# A two-helix minibinder for ribosomal protein L22

The surface covered by the binder was mostly helical, with hydrophobic side chains set among arginines and a loop at one edge. It belonged to 50S ribosomal protein L22 from Thermoproteaceae. Nothing was assayed: all structures and effects on binding are a model's predictions.

Target sequence: MPSPLVLHRLLAVRSLALRRGVWFRVRPAARALIDAVIIHLRRGGRVKSPALIDALKRAVEEALSLAAPLRVKAKALGYAIAAKLGITVDEERAIALGIQWINTPKRYRGEMLLTWTVAP

Starting binder, 67 residues: SIRELYREFLREYERDLPKTYEVYLALRKDDGLDDEESPEEVFREFLRDYEDEYLRDFREEARGVLQ

Modelled complex:
């Protein structure tokens, strides 16, 4: 189960939205879902329902749409990093990588990139 | 001001709490975990985690601004 990957994506999206001052412009139901899922996943839980998964995707898309154009920069950066690492990523993975890079302090970036070379 | 930003953040955190907890309970039920702990224990643990997530993000983003 790729719970660690989903958790990392949710944390990156929330952190990005907070840093850009747009998190509280996300609809309350979407914020609640993202936060609840983060907590549930940290405790080892799973999201099984297709309806909940679909709702989560929409909530993430809303948060990211408010954070554009940083999403555009994150995509470009993510593809560039993936190319340097020699890994292939789709658009969604490229954005996640770029966001994670931007949000990772310089001294921890090497460690963060290693996690991508093992489980992209 | 920085104090006003921090107070606004706390107000949003508190306002969001009831809805977030409701969704969390639904996630636990969907996952089949709703029978294992008392309601009081579940809430206490949730509150601890919820506070940690919000305060961590606020502290990280505001670190260079707070004095």
């Amino acid at each position: 189960m790729p719970s660690p990957l989903v958790l990392h994506r949710l944390l990156a999206v929330r952190s990005l939205a907070l840093r850009r001052g747009v998190w509280f412009r996300v609809r309350p139901a979407a914020r609640a879902l993202i936060d609840a899922v983060i907590i549930h996943l940290r405790r080892g839980g799973r999201v099984k329902s297709p309806a909940l998964i679909d709702a989560l995707k929409r909530a993430v898309e809303e948060a990211l749409s408010l954070a554009a154009p940083l999403r555009v920069k994150a995509k470009a950066l993510g593809y560039a990093i993936a190319a340097k690492l020699g890994i292939t990523v789709d658009e969604e993975r490229a954005i996640a990588l770029g966001i994670q890079w931007i949000n990772t302090p310089k001294r921890y970036r090497g460690e963060m990139l290693l996690t991508w070379t093992v489980a992209p | 001001s920085i104090r006003e930003l921090y107070r606004e953040f706390l107000r949003e955190y508190e306002r969001d709490l009831p809805k977030t907890y409701e969704v969390y309970l639904a996630l636990r039920k969907d996952d089949g975990l709703d029978d294992e702990e008392s309601p009081e224990e579940v809430f206490r643990e949730f509150l601890r985690d919820y506070e940690d997530e919000y305060l961590r993000d606020f502290r990280e983003e505001a670190r260079g601004v707070l004095q």

Each design was made from, and compared with, the best one so far, called the template. Target residues are labelled as such, and all others are the binder's.

## Helix 1 and its neighbours

The first design was Y24D+D31E. Y24 had rested on target I39 and H40, while D31 hydrogen-bonded to target H40 and the R46 backbone and paired with target K48. The variant showed greatly reduced predicted binding. No reliable pose emerged, so neither substitution could be blamed alone.

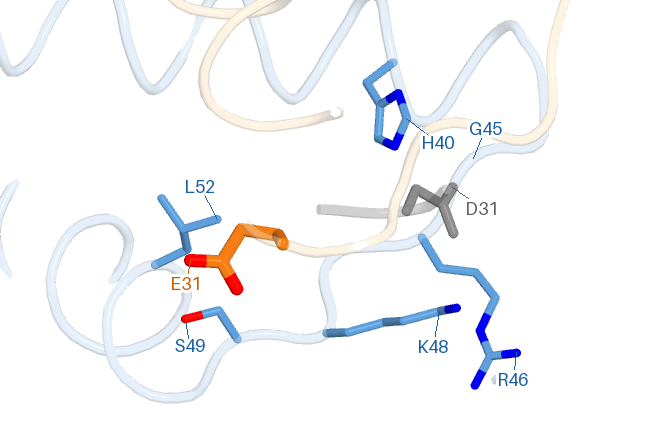
D31E near target H40, R46 and K48, with the old side chain gray, the new one orange and target residues blue. Dashes in these pictures mark polar contacts in a single prediction; some don't hold up in repeat predictions, and the text doesn't count them.

In D16L+R28I+E37D+E45D, D16 and E45 had formed salt bridges with target R31 and R43, respectively; R28 had grazed target H40, and E37 had no steady partner. The set yielded a much looser binder in the model. L16 lay on target P28 and R31, and D37 replaced position 45 at target R43. The pose shifted, and D30 lost its hydrogen bonds to the backbone of target K48 and S49.

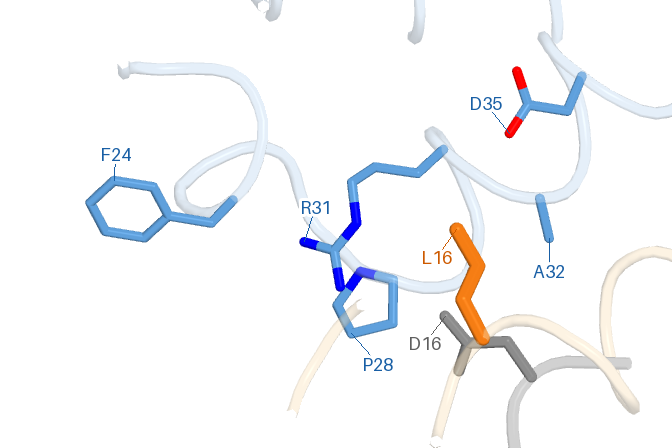
D16L beside target P28 and R31.

D16Y changed only the partner of target R31. Owing to it, the predicted complex weakened. Tyrosine still touched that arginine but could not pair with its charge, a likely cost, and T20 lost contact with target A32.

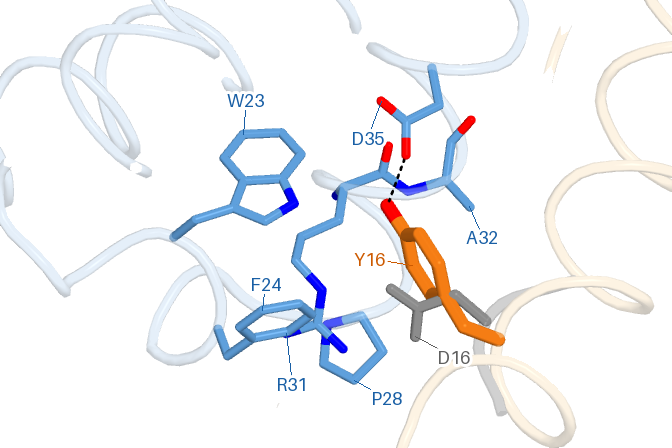
D16Y beside target R31 and A32.

F9V+Y24M+D57Y+E61Q altered Y24, on target I39 and H40, and three residues touching target L18. Of these, F9 had also met target F24, and D57 had paired with target R14. Predicted binding was sharply diminished. All three L18 contacts vanished, M24 lay on target A36 and I39, and the pose shifted, suggesting that too much packing had been surrendered.

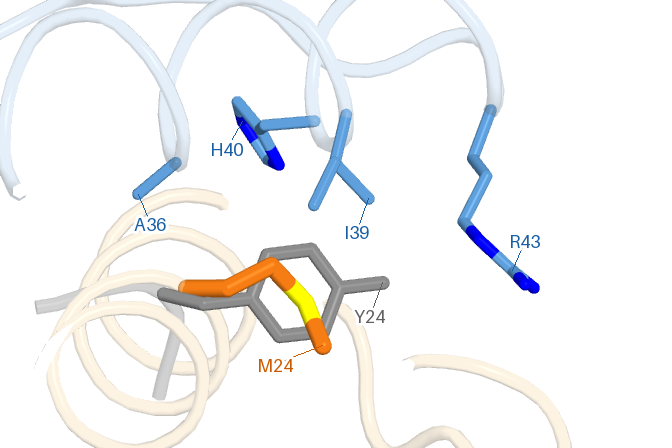
Y24M among target A36, I39 and H40.

## Helix 2 along target I39 and L18

Y50L replaced a ring that had leaned on target I39. The variant showed reduced binding in the prediction. Leucine kept that contact and reached target D35, but an aliphatic group may suit that acidic neighbour poorly.

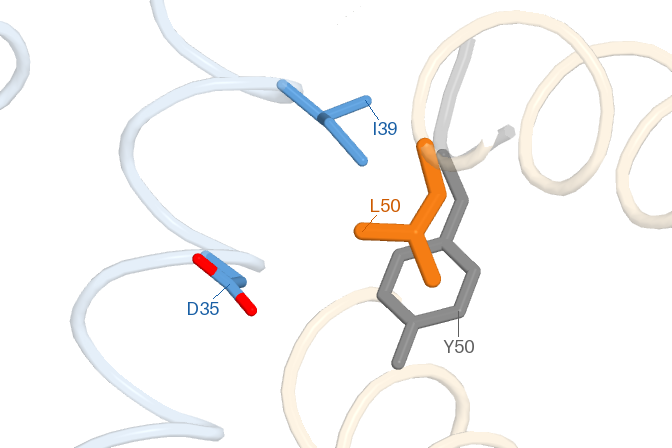
Y50L with target D35 and I39.

Next came F9H+R28G+E37D+F46L. F9 had covered target L18 and F24, R28 had brushed target H40, E37 had been free, and F46 had sat on target I39. A looser binder was predicted. H9 kept both partners, D37 paired with target R43, and L46 touched target D35 and I39. The pose moved and D30 lost its backbone bonds, with no single cause identifiable.

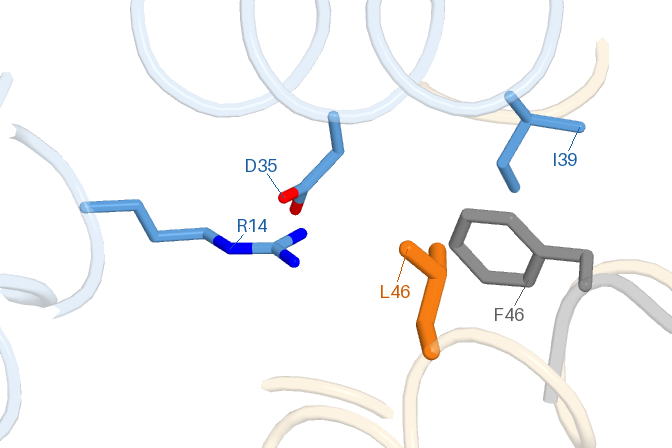
F46L near target R14, D35 and I39.

E61Y replaced a glutamate lying against target L18. The modelled complex strengthened. Tyrosine reached both target L18 and F24, and a ring probably suited this hydrophobic patch better than a carboxylate. This design became the template.

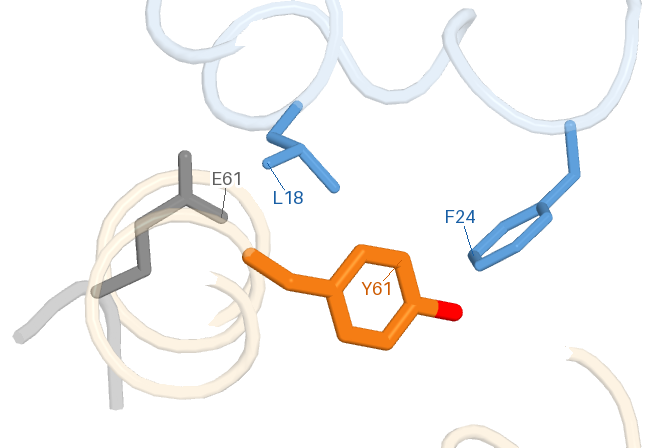
E61Y beside target L18 and F24.

Y24T+R56Y changed the tyrosine on target I39 and H40 and an arginine near the like-charged target R42. Predicted binding was diminished. T24 only skimmed target A36, and Y56 had no steady contact. Lost packing at position 24 plausibly outweighed any relief of repulsion.

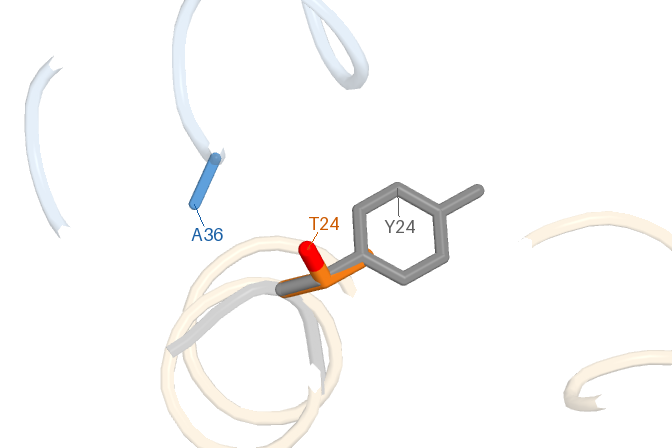
Y24T near target A36.

F46L was then tried alone, replacing the ring on target I39. The variant showed far poorer predicted binding. Leucine touched target D35 and I39, but the pose shifted, T20 left target A32, and D30 lost its backbone bonds. The ring may have set the angle at which the whole binder lay.

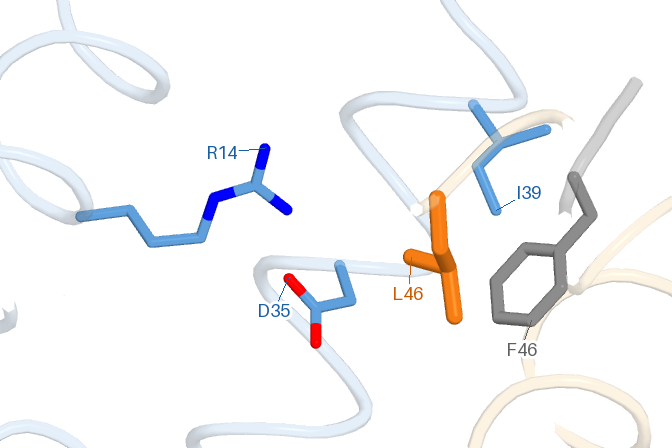
F46L with target R14, D35 and I39.

In E45K+Y54M, E45 had formed a salt bridge with target R43, while Y54 had no steady target contact. The pair yielded a tighter predicted binder and became the template. K45 still touched target R43, M54 remained off the interface, and F9 gained packing on target L18. These contacts did not readily explain the gain, though the salt bridge was evidently dispensable.

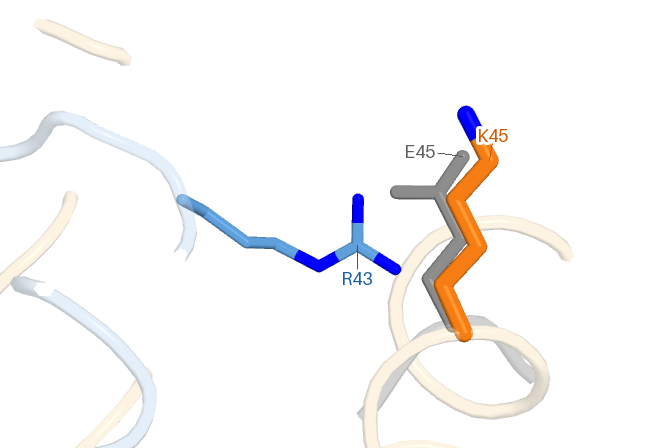
E45K next to target R43.

F46L was repeated on this template, where F46 still met target I39. The computed complex weakened greatly. Leucine retained that contact, yet the same T20 and D30 contacts disappeared, again suggesting that the ring supported distant parts of the interface.

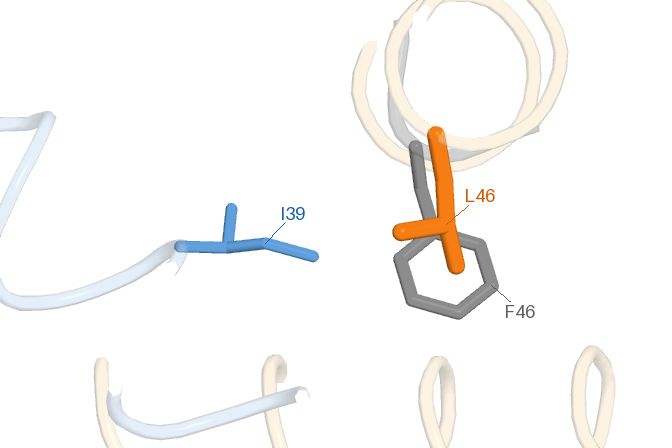
F46L against target I39.

## Around target A32 and the arginines

K19V replaced a lysine resting on target A32. Predicted binding was essentially unaffected, and the template was kept. Valine made the same contact, so the charge seemed to matter little.

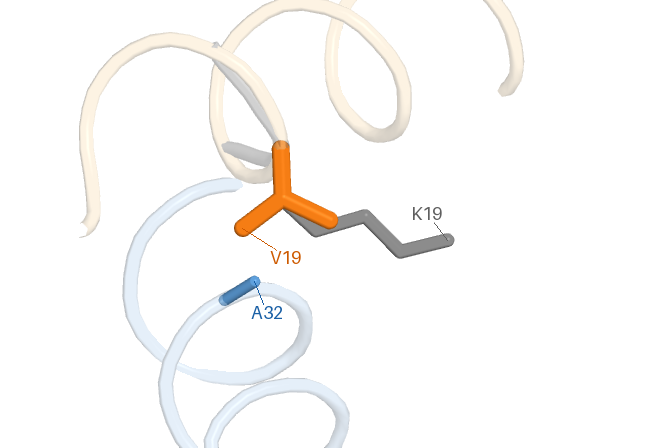
K19V beside target A32.

V23L+Y24L+E53L+E60L put leucine at four sites. V23 had touched target L33 and A36, and Y24 target I39 and H40. E53 had paired with target R14 and R42, and E60 had bonded to target S15 and R19. The variant showed reduced modelled binding. L23 moved toward target A32 and L24 kept both partners, while L53 met target R14 and D35 and L60 scarcely reached target S15. The missing salt bridges were a plausible cause.

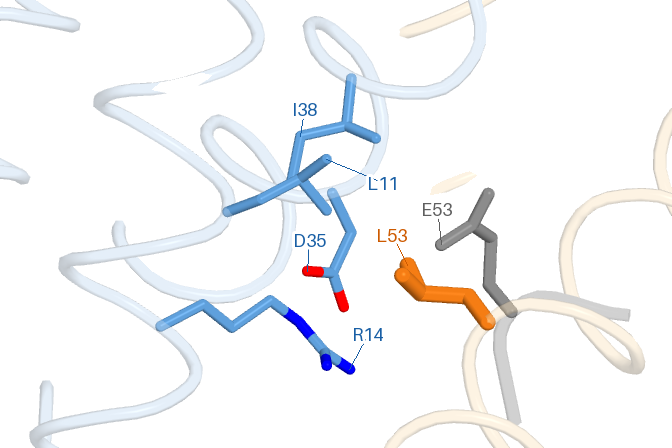
E53L among target L11, R14, D35 and I38.

K19R lengthened the side chain on target A32. It yielded a predicted binder about equal to the template, and was not retained. Arginine added contacts with target P28 and A29, apparently of little value.

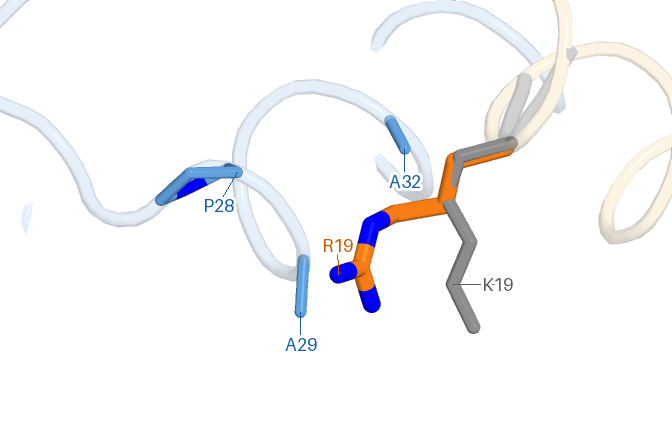
K19R near target P28, A29 and A32.

F46L+D49E changed two residues on target I39, with D49 also paired to target R43. The predicted complex weakened severely. L46 stayed on target I39, but E49 merely brushed target R42. The T20 and D30 losses matched those of F46L alone, leaving the effect of D49E uncertain.

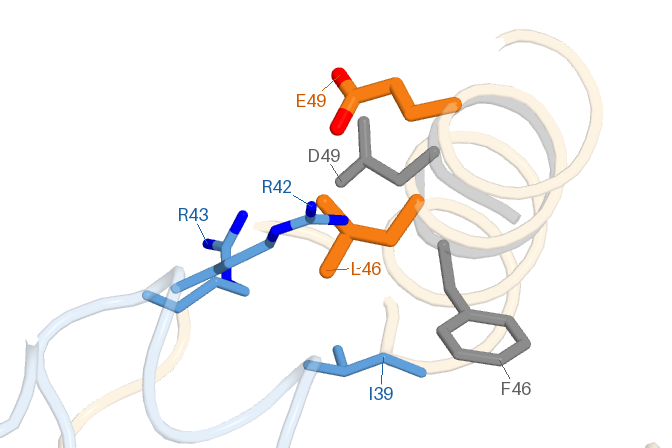
F46L+D49E near target I39, R42 and R43.

## The target loop and both helices

In D16R+D31Y+F46G+E60D, the original residues had engaged, in order, target R31, the H40–K48 region, I39, and S15, L18 and R19. Predicted binding was greatly diminished. The model found no dependable pose, perhaps because several anchors changed together.

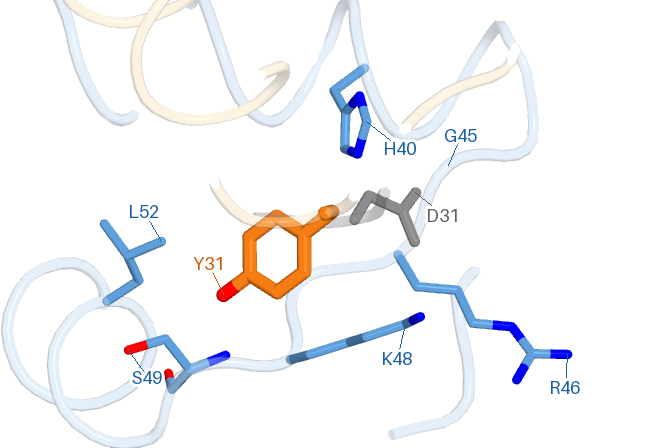
D31Y near target H40, R46 and K48.

In L10K+E12D+D31N+D57S, L10 had no steady target contact and E12 had touched target F24. D31 had engaged target H40, R46 and K48, and D57 target R14 and L18, close to the like-charged target D35. The variant showed improved predicted binding and became the template. K10 stayed off the interface, D12 kept its contact, and N31 preserved the hydrogen bonds without the salt bridge. S57 hydrogen-bonded to target R14, Y13 gained a bond to target D35, and L27 reached target V47. Less repulsion near target D35 may have helped, but no substitution was isolated.

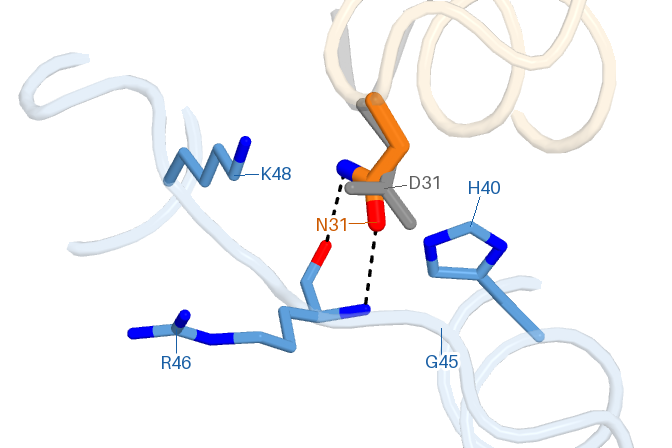
D31N with target H40, G45, R46 and K48.

## The whole interface

The best design carried L10K+E12D+D31N+E45K+Y54M+D57S+E61Y. It had a confidently modelled interface and was predicted to bind far better than the starting binder.

Final binder: SIRELYREFKRDYERDLPKTYEVYLALRKDNGLDDEESPEEVFRKFLRDYEDEMLRSFREYARGVLQ

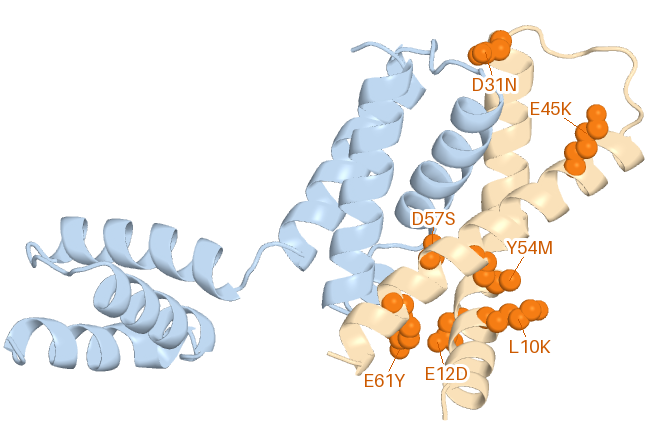
The final complex, with the target pale blue, the binder pale orange and substituted side chains as orange spheres.

The predictions favored aromatic side chains at binder positions 46 and 50 against target I39, and at 61 by target L18, each supported by a single substitution. Y24 on target I39 and H40 and F9 on target L18 and F24 also looked worth keeping, although they were only changed alongside other residues. T20, V23 and L27 covered the target helix around A36, while position 19 tolerated lysine, valine or arginine.

Around this core, the predictions favored an acid at 16 for target R31 and, less certainly, at 49, 53 and 60 for the other arginines. Positions 31 and 57 accepted small, neutral hydrogen-bonding groups, and 45 needed no acid. The changes to avoid were shrinking the rings on target I39, trading the acids at 16, 53 or 60 for hydrophobic groups, and pulling D30 away from the backbone of target K48 and S49.